Shaping a minibinder against an Inovirus Gp2 family protein

The surface we are looking at is mostly helical. One helix presents charged and polar side chains with small alanines between them, and beside it another helical stretch runs out into a serine-rich loop. This patch belongs to our target, an Inovirus Gp2 family protein from Gammaproteobacteria, and a minibinder of 63 residues covers it. All the structures here are predicted, and every outcome is computed from the modelled interface rather than measured.

Here is the target: MYSTKRLTTLNSPEFDGLDVIAKYDLCSEYLNGIRSVLNKAMEEYSRVAVLRFDLHLPKGIDCPDYPLEYDSSVITRFIESFKAQLQADGAKKKREGKRYYRCTVRYVWAKEISQSINPHYHVALVLNRDAYFGFGRYGELNNNLAGKIYRAWASALSLSPESSMSLIHIPENPVYSLDKNAQDYPEQCNTVFHRLSYLAKFETKRYGNKGKNFATSRR

And here is the starting binder: MRRLTDDEMYVQALAYWLEYLATGSRRALRELLRRLRRFIRETRSPGLAAFFRWLYREAEAER

A model of the two together, with the target as the first chain:
């Protein structure tokens, strides 16, 4: 893929028959990426969980040990830590002779930069629902998904776990299910796609931003 | 003595962990544990230190 790829604004209230958020200008190429991630997950698993959360970057003096400028390596470090933790779950279950559900880590992320708030990432994880259904208990460093996310962000930011937990926001209605055998599967798809379409929003502030603003898993 | 950056420590730790998981290599597991002890002492990052201590406990359980 050449680095000169052009991006196209969607001028329709829908994308290939799927509902999208109407409030913003959306990138058609990013919407296609989101659709591709969901399609690949449903090709591999009959039931998929989609988990939405935000990862905030710190600003100013509160992060004395962190580089002044954050780049795309921070989100990559987050993803790799998260994968390592899921792999540890698998190794533990094999060691204990327990059933192990394979879970390919699929994701979509979009970076948002604003003059008035800290820069942050909107993240959707797209996982095997038989392995991981939801976040579990919030606000502590345990082995549920919330705890894994807290640990992954702390390591990516080079901050203490306590400092990084305040930089993670789990929004209202953060978990969705896709079940290809459900009678309401088409409605599930519309709901999820509409929710994730926000990540396809064009970033309006471009000055000072040199890295990627959007990426997906490729598998 | 050559000093590793935090990024180099992170990449090395994950590379040995992934090698162990892919191949079952007991050598990769022993090397991971040895390097994590070093990295915990050497990193200036509290977040990475916490991650390396966590990974050390997970890897030690595999011994």
């Amino acid at each position: 893929m050449y680095s000169t790829k052009r991006l196209t604004t969607l001028n329709s209230p829908e994308f290939d028959g799927l509902d999208v958020i109407a409030k913003y200008d959306l990138c058609s190429e990013y919407l296609n990426g989101i659709r591709s991630v969901l399609n690949k997950a449903m090709e591999e698993y009959s039931r998929v969980a989609v988990l939405r959360f935000d990862l905030h970057l710190p600003k100013g003096i509160d992060c004395p040990d962190y580089p002044l400028e954050y780049d795309s390596s921070v989100i990559t470090r987050f993803i790799e830590s998260f994968k390592a933790q899921l792999q540890a779950d698998g190794a533990k279950k094999k060691r204990e002779g327990k059933r192990y559900y394979r879970c390919t880590v699929r994701y979509v992320w979009a970076k948002e930069i604003s003059q008035s708030i800290n820069p942050h990432y909107h993240v959707a994880l797209v996982l095997n629902r038989d392995a991981y259904f939801g976040f579990g208990r919030y606000g502590e460093l345990n082995n549920n998904l919330a705890g894994k996310i807290y640990r992954a962000w702390a390591s990516a930011l080079s901050l203490s776990p306590e400092s990084s937990m305040s930089l993670i926001h789990i929004p209202e209605n953060p978990v969705y299910s896709l079940d290809k055998n459900a009678q309401d599967y088409p409605e599930q798809c519309n709901t999820v796609f509409h929710r994730l379409s926000y990540l396809a929003k064009f970033e309006t502030k471009r000055y000072g931003n040199k890295g990627k603003n959007f990426a997906t898993s490729r598998r | 003595m050559r000093r590793l950056t935090d990024d180099e420590m992170y990449v090395q730790a994950l590379a040995y962990w992934l090698e162990y998981l892919a191949t079952g290599s007991r050598r990769a597991l022993r090397e991971l544990l040895r390097r994590l002890r070093r990295f915990i002492r050497e990193t200036r990052s509290p977040g990475l230190a916490a991650f390396f201590r966590w990974l050390y406990r997970e890897a030690e359980a595999e011994r």

Along the binder's first helix, Asp7 forms a salt bridge with target Arg77, while Tyr10, Leu14, Trp17 and Leu21 follow the target helix from Arg77 to Ala88. The binder's third helix reaches from the target loop around Leu159 across to target Arg95. We compare each mutant with the template, meaning the best design so far.

We begin with V11R, and the modelled interaction gets stronger. Val11, in the binder's first helix, has no lasting contact with the target, whereas the longer, positive arginine forms a salt bridge with target Glu80. That pairing probably outweighs the hydrogen bond lost between binder Ser45 and the backbone of target Ser158. Arg11 joins the template.

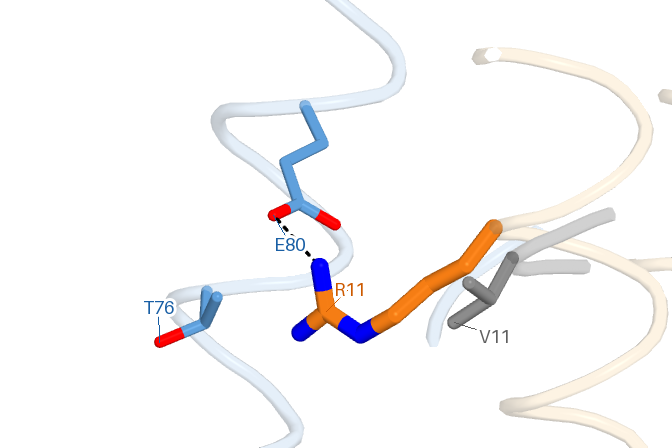
V11R near target Thr76 and Glu80, with the old side chain gray, the new one orange and target residues blue. Dashes in these pictures mark polar contacts in a single prediction; the text goes by what most predictions agree on, which may be fewer bonds.

P46L is predicted to be deleterious. Proline and leucine both rest against target Ser160, so the contacts don't explain it. Proline often suits the beginning of a helix, and may be helping the binder's third helix in that way.

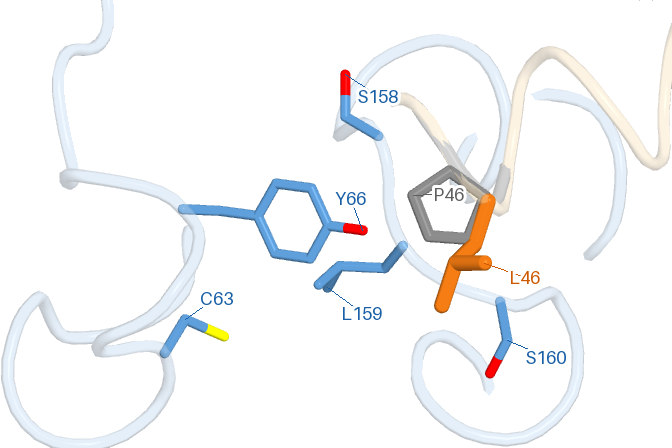
P46L beside target Tyr66, Ser158, Leu159 and Ser160.

Combining W17F, S45V, P46E and E62A gives a large predicted loss. In the template, binder Trp17 lies against target Ala88, loop residue Ser45 grazes target Ser158, Pro46 meets target Ser160, and Glu62 pairs with target Arg95. The mutant cannot be placed reliably on the target, and we can't single out a replacement to blame.

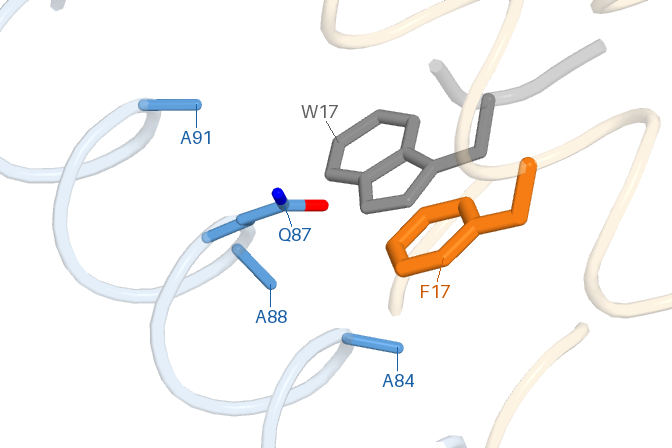
W17F with target Ala84, Gln87, Ala88 and Ala91.

With D6H, the modelled interaction gets weaker. Asp6 in the binder's first helix has no steady partner, and histidine only brushes target Asp65 and Ser158. Binder Ser45 recovers its hydrogen bond, but Arg11 loses its salt bridge to target Glu80, which looks like a poor exchange.

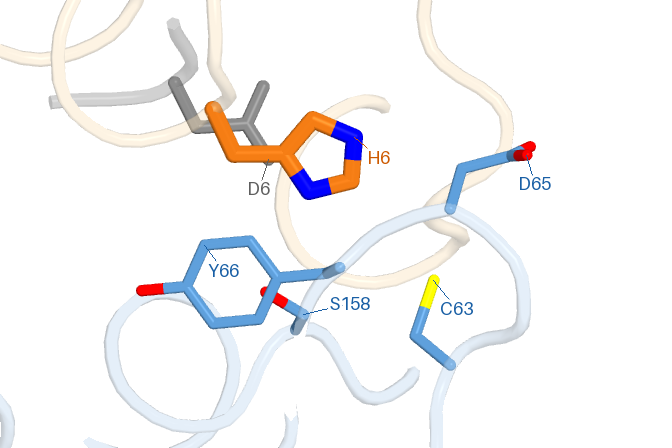
D6H near target Cys63, Asp65, Tyr66 and Ser158.

The mutant carrying W17F, G47A, W54F and A61E is predicted to be strongly deleterious. It shrinks both binder tryptophans that lie against target Ala88. It also alters Gly47 and Ala61, whose backbones hydrogen-bond to target Leu159 and Arg95 respectively. No dependable arrangement emerges, so their separate effects stay unknown.

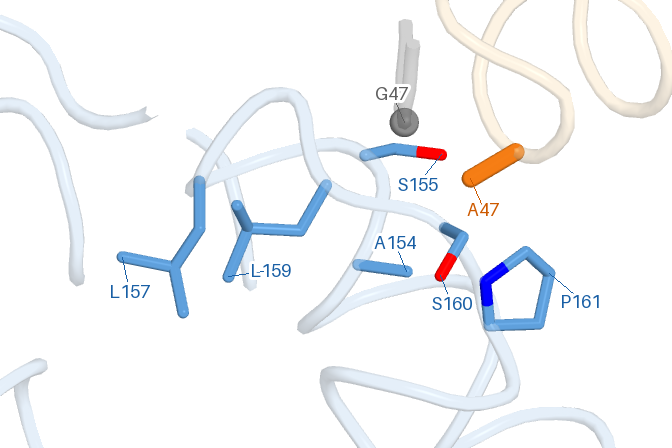
G47A with target Ser155, Leu159, Ser160 and Pro161.

G47Y on its own brings a predicted loss. Gly47, early in the binder's third helix, makes a backbone-to-backbone hydrogen bond with target Leu159. Having no side chain presumably allows that close approach, which a tyrosine ring could obstruct, though the mutant's position is uncertain.

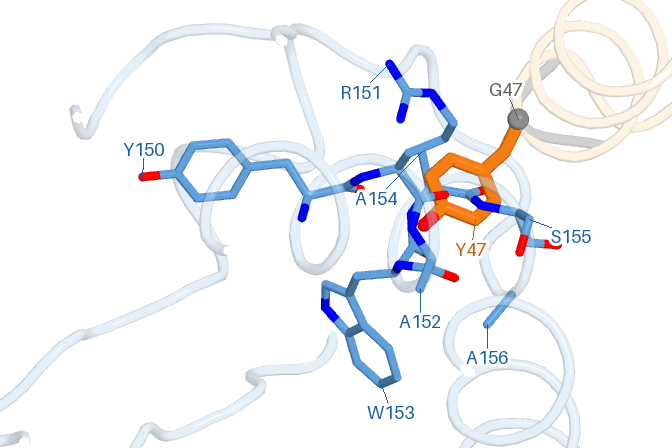
G47Y laid onto the template's pose, near target Arg151, Ala154 and Ser155.

Now take R11D, where the modelled interaction gets much weaker. Binder Arg11 pairs with target Glu80, and aspartate reverses its charge. Repulsion between the acids is a reasonable inference, although we have no trustworthy complex to inspect.

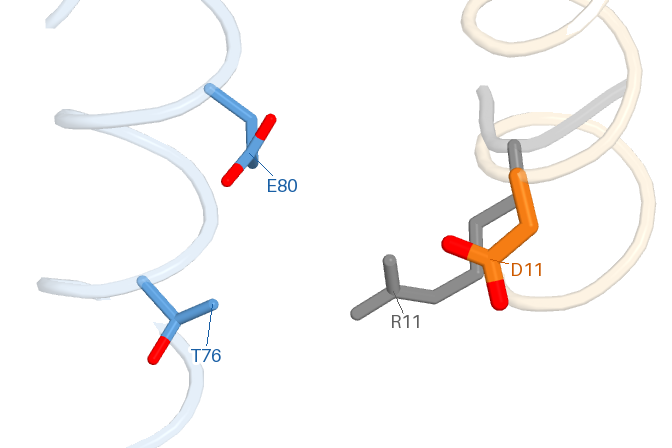
R11D with target Thr76 and Glu80.

For E58W, the predicted loss is large. Glu58 in the binder's third helix sits against target Ala88. A bulky, rigid indole may not fit where the flexible glutamate does, but the prediction leaves the mutant's placement unresolved.

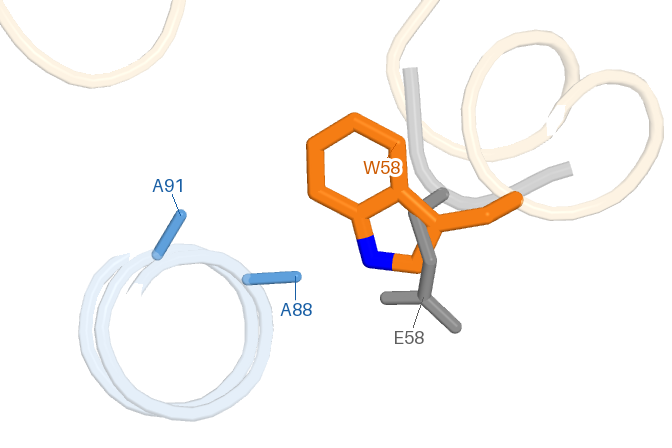
E58W beside target Ala88 and Ala91.

G47I is predicted to be severely deleterious. As with tyrosine, the binder finds no convincing seat. A branched side chain may block the backbone's approach to target Leu159, and both results suggest that this template has little room at position 47.

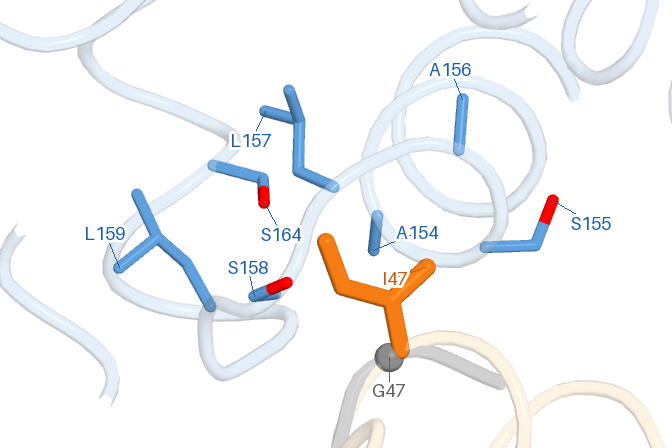
G47I laid onto the template's pose, near target Ser155, Ser158 and Leu159.

L21G produces a large predicted gain. Leu21 in the binder's first helix presses on target Gln87, while glycine hardly reaches it, and the binder shifts. Binder Tyr10 now packs against target Ser155 and hydrogen-bonds to it, and Leu14 picks up target Ser81. In exchange, Tyr10 loses its hydrogen bond to the target's Ser81 backbone, Arg11 its salt bridge to target Glu80, and Gly47 its backbone bond to target Leu159. Glycine usually costs a helix stability, so the likely benefit is that removing bulk lets the surfaces settle differently. The template now carries Arg11 and Gly21.

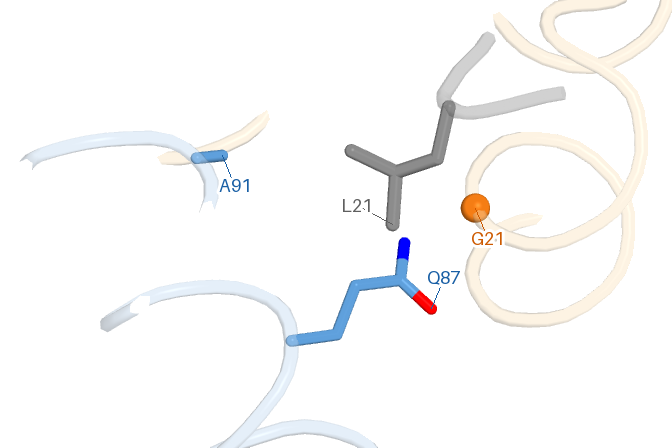
L21G with target Gln87 and Ala91.

Y10H makes the modelled interaction much weaker. At binder position 10, histidine keeps tyrosine's packing against target Arg77 and Ser155 and its hydrogen bond to that serine, but loses the bond to the Arg77 backbone. That missing bond and the smaller ring may account for the result.

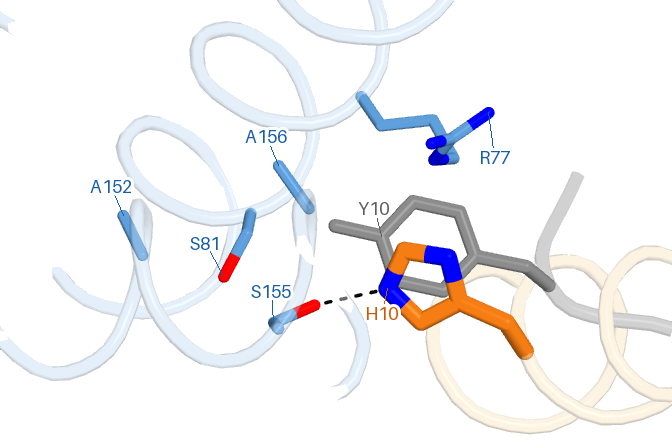
Y10H among target Arg77, Ser81, Ser155 and Ala156.

Together, D7N, L14M, S45V and E58D are predicted to be highly deleterious. The binder gives up the charge that pairs with target Arg77 and the hydroxyl beside target Ser158. It also reshapes the side chain covering target Glu80 and Ser81, and shortens the one against target Ala88. Any of these could matter, and the modelled complex is too uncertain to tell us more.

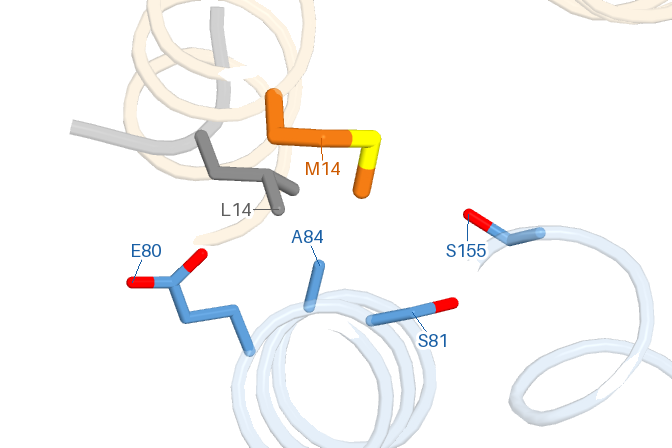
L14M with target Glu80, Ser81, Ala84 and Ser155.

The combination of T5S, Y10H, R57E and E62A is predicted to be beneficial. Binder positions 5, in a loop, and 57, in the third helix, have no steady target contact before or after. Ala62 gives up glutamate's packing on target Ala91 and its salt bridge to target Arg95, which it only skims. His10 hydrogen-bonds to target Arg77 and Ser155 and extends its packing to target Ala156. Binder Asp7 also gains packing against target Arg77, and Leu18 against target Glu80 and Ala84. Since Y10H alone is a large predicted loss, histidine's effect seems to depend on its company, and no single replacement earns the credit. All four enter the template.

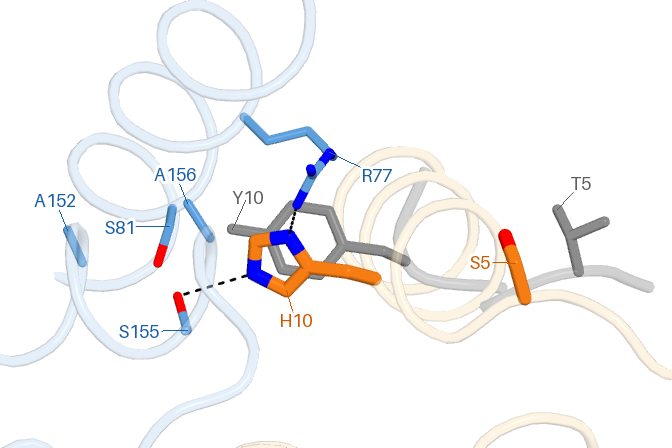
Y10H and T5S, with target Arg77, Ser81, Ser155 and Ala156.

After W54H, the modelled interaction is far weaker. Trp54 in the binder's third helix spans target Gln85 and Ala88. The smaller, more polar histidine probably cannot cover that surface, though no reliable placement is available to confirm it.

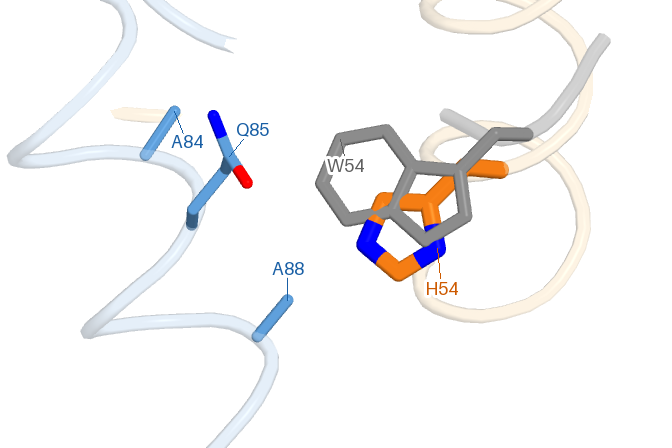
W54H beside target Ala84, Gln85 and Ala88.

F51L comes with a large predicted loss. Leucine, like phenylalanine, reaches target Ser155 from the binder's third helix, but the first helix loosens. Binder Asp7 stops packing against target Arg77, and His10 loses its hydrogen bond to that arginine and its contact with target Ala156. The aromatic ring may therefore help position its neighbours.

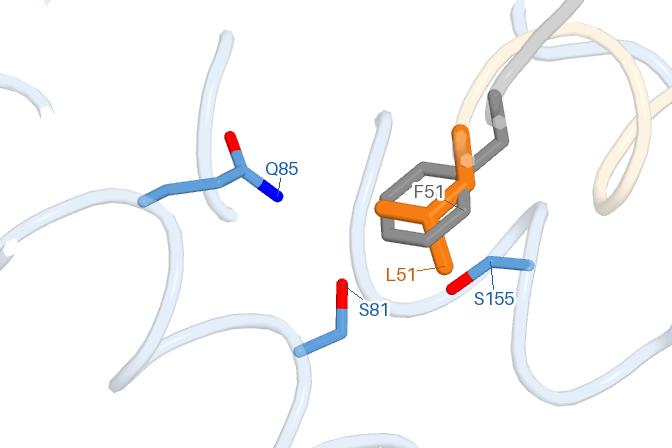
F51L with target Ser81, Gln85 and Ser155.

With D7V, L14W, L18K and A62W, the modelled interaction weakens sharply. Valine cannot keep the salt bridge to target Arg77. Bulk and charge replace the binder leucines that cover the target helix between Glu80 and Ala84, and a large ring replaces the alanine near target Arg95. The mutant has no well-defined position, and the causes can't be separated.

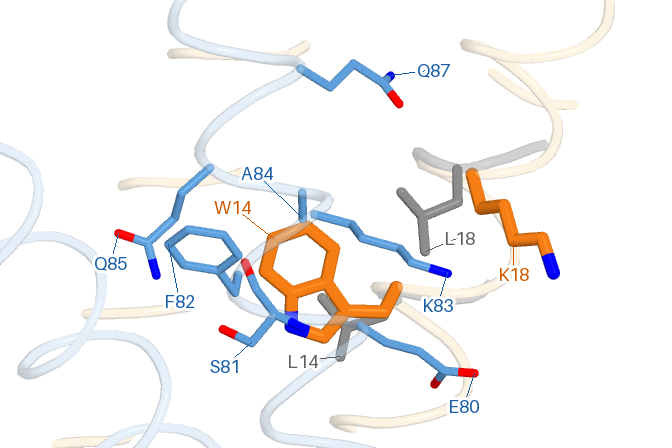
L14W and L18K laid onto the template's pose, near target Glu80, Ser81, Lys83 and Ala84.

A61E is predicted to be deleterious. Ala61, near the end of the binder's third helix, rests on target Arg95, and glutamate keeps that contact while adding a salt bridge. However, binder His10 loses its hydrogen bond to target Arg77, and Ser45 its packing on target Ser158. The new charge pair apparently fails to repay those distant losses.

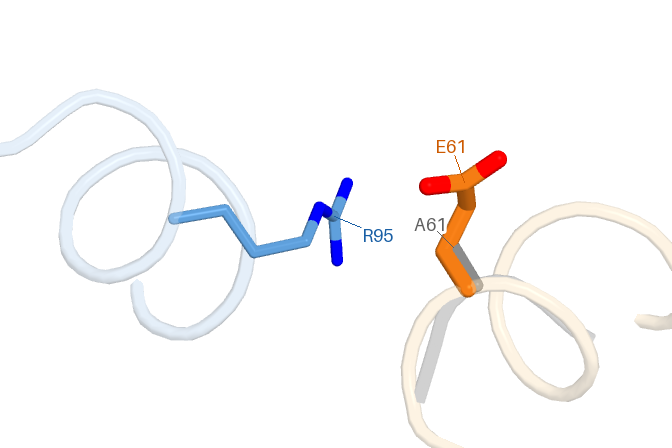
A61E with target Arg95.

The best design overall therefore carries T5S, Y10H, V11R, L21G, R57E and E62A, and its modelled interaction is far stronger than that of the starting binder, with a confidently predicted interface.

Here is its sequence: MRRLSDDEMHRQALAYWLEYGATGSRRALRELLRRLRRFIRETRSPGLAAFFRWLYEEAEAAR

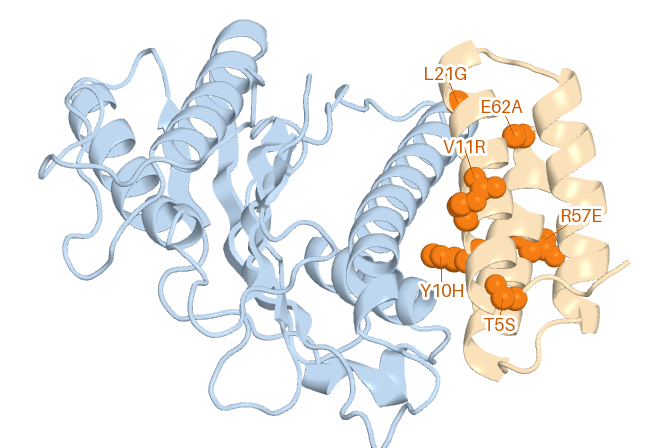
The whole final complex, with the target pale blue, the binder pale orange and side chains that differ from the start as orange spheres.

So what does this target want? On the binder's first helix, the predictions favor an acidic Asp7 facing target Arg77, and a hydrogen-bonding ring at position 10 between target Arg77 and Ser155, with histidine favored only alongside its accompanying replacements. Hydrophobic Leu14, Leu18 and Trp17 cover the target helix from Glu80 to Ala88, although none is tested alone. Binder position 11 does better with arginine than with valine or aspartate, at least before the shift that breaks its salt bridge, and position 21 does much better with glycine than with leucine.

Further along the binder, Ser45 hydrogen-bonds to the backbone of target Ser158. The predictions favor keeping Pro46 and a tiny Gly47, the large aromatics Phe51 against target Ser155 and Trp54 against target Gln85 and Ala88, and Glu58, which ends up paired with target Arg95. They argue against bulk at binder positions 47 and 58, smaller side chains at 51 and 54, and an acid at 11 or 61, even where that acid makes a new salt bridge.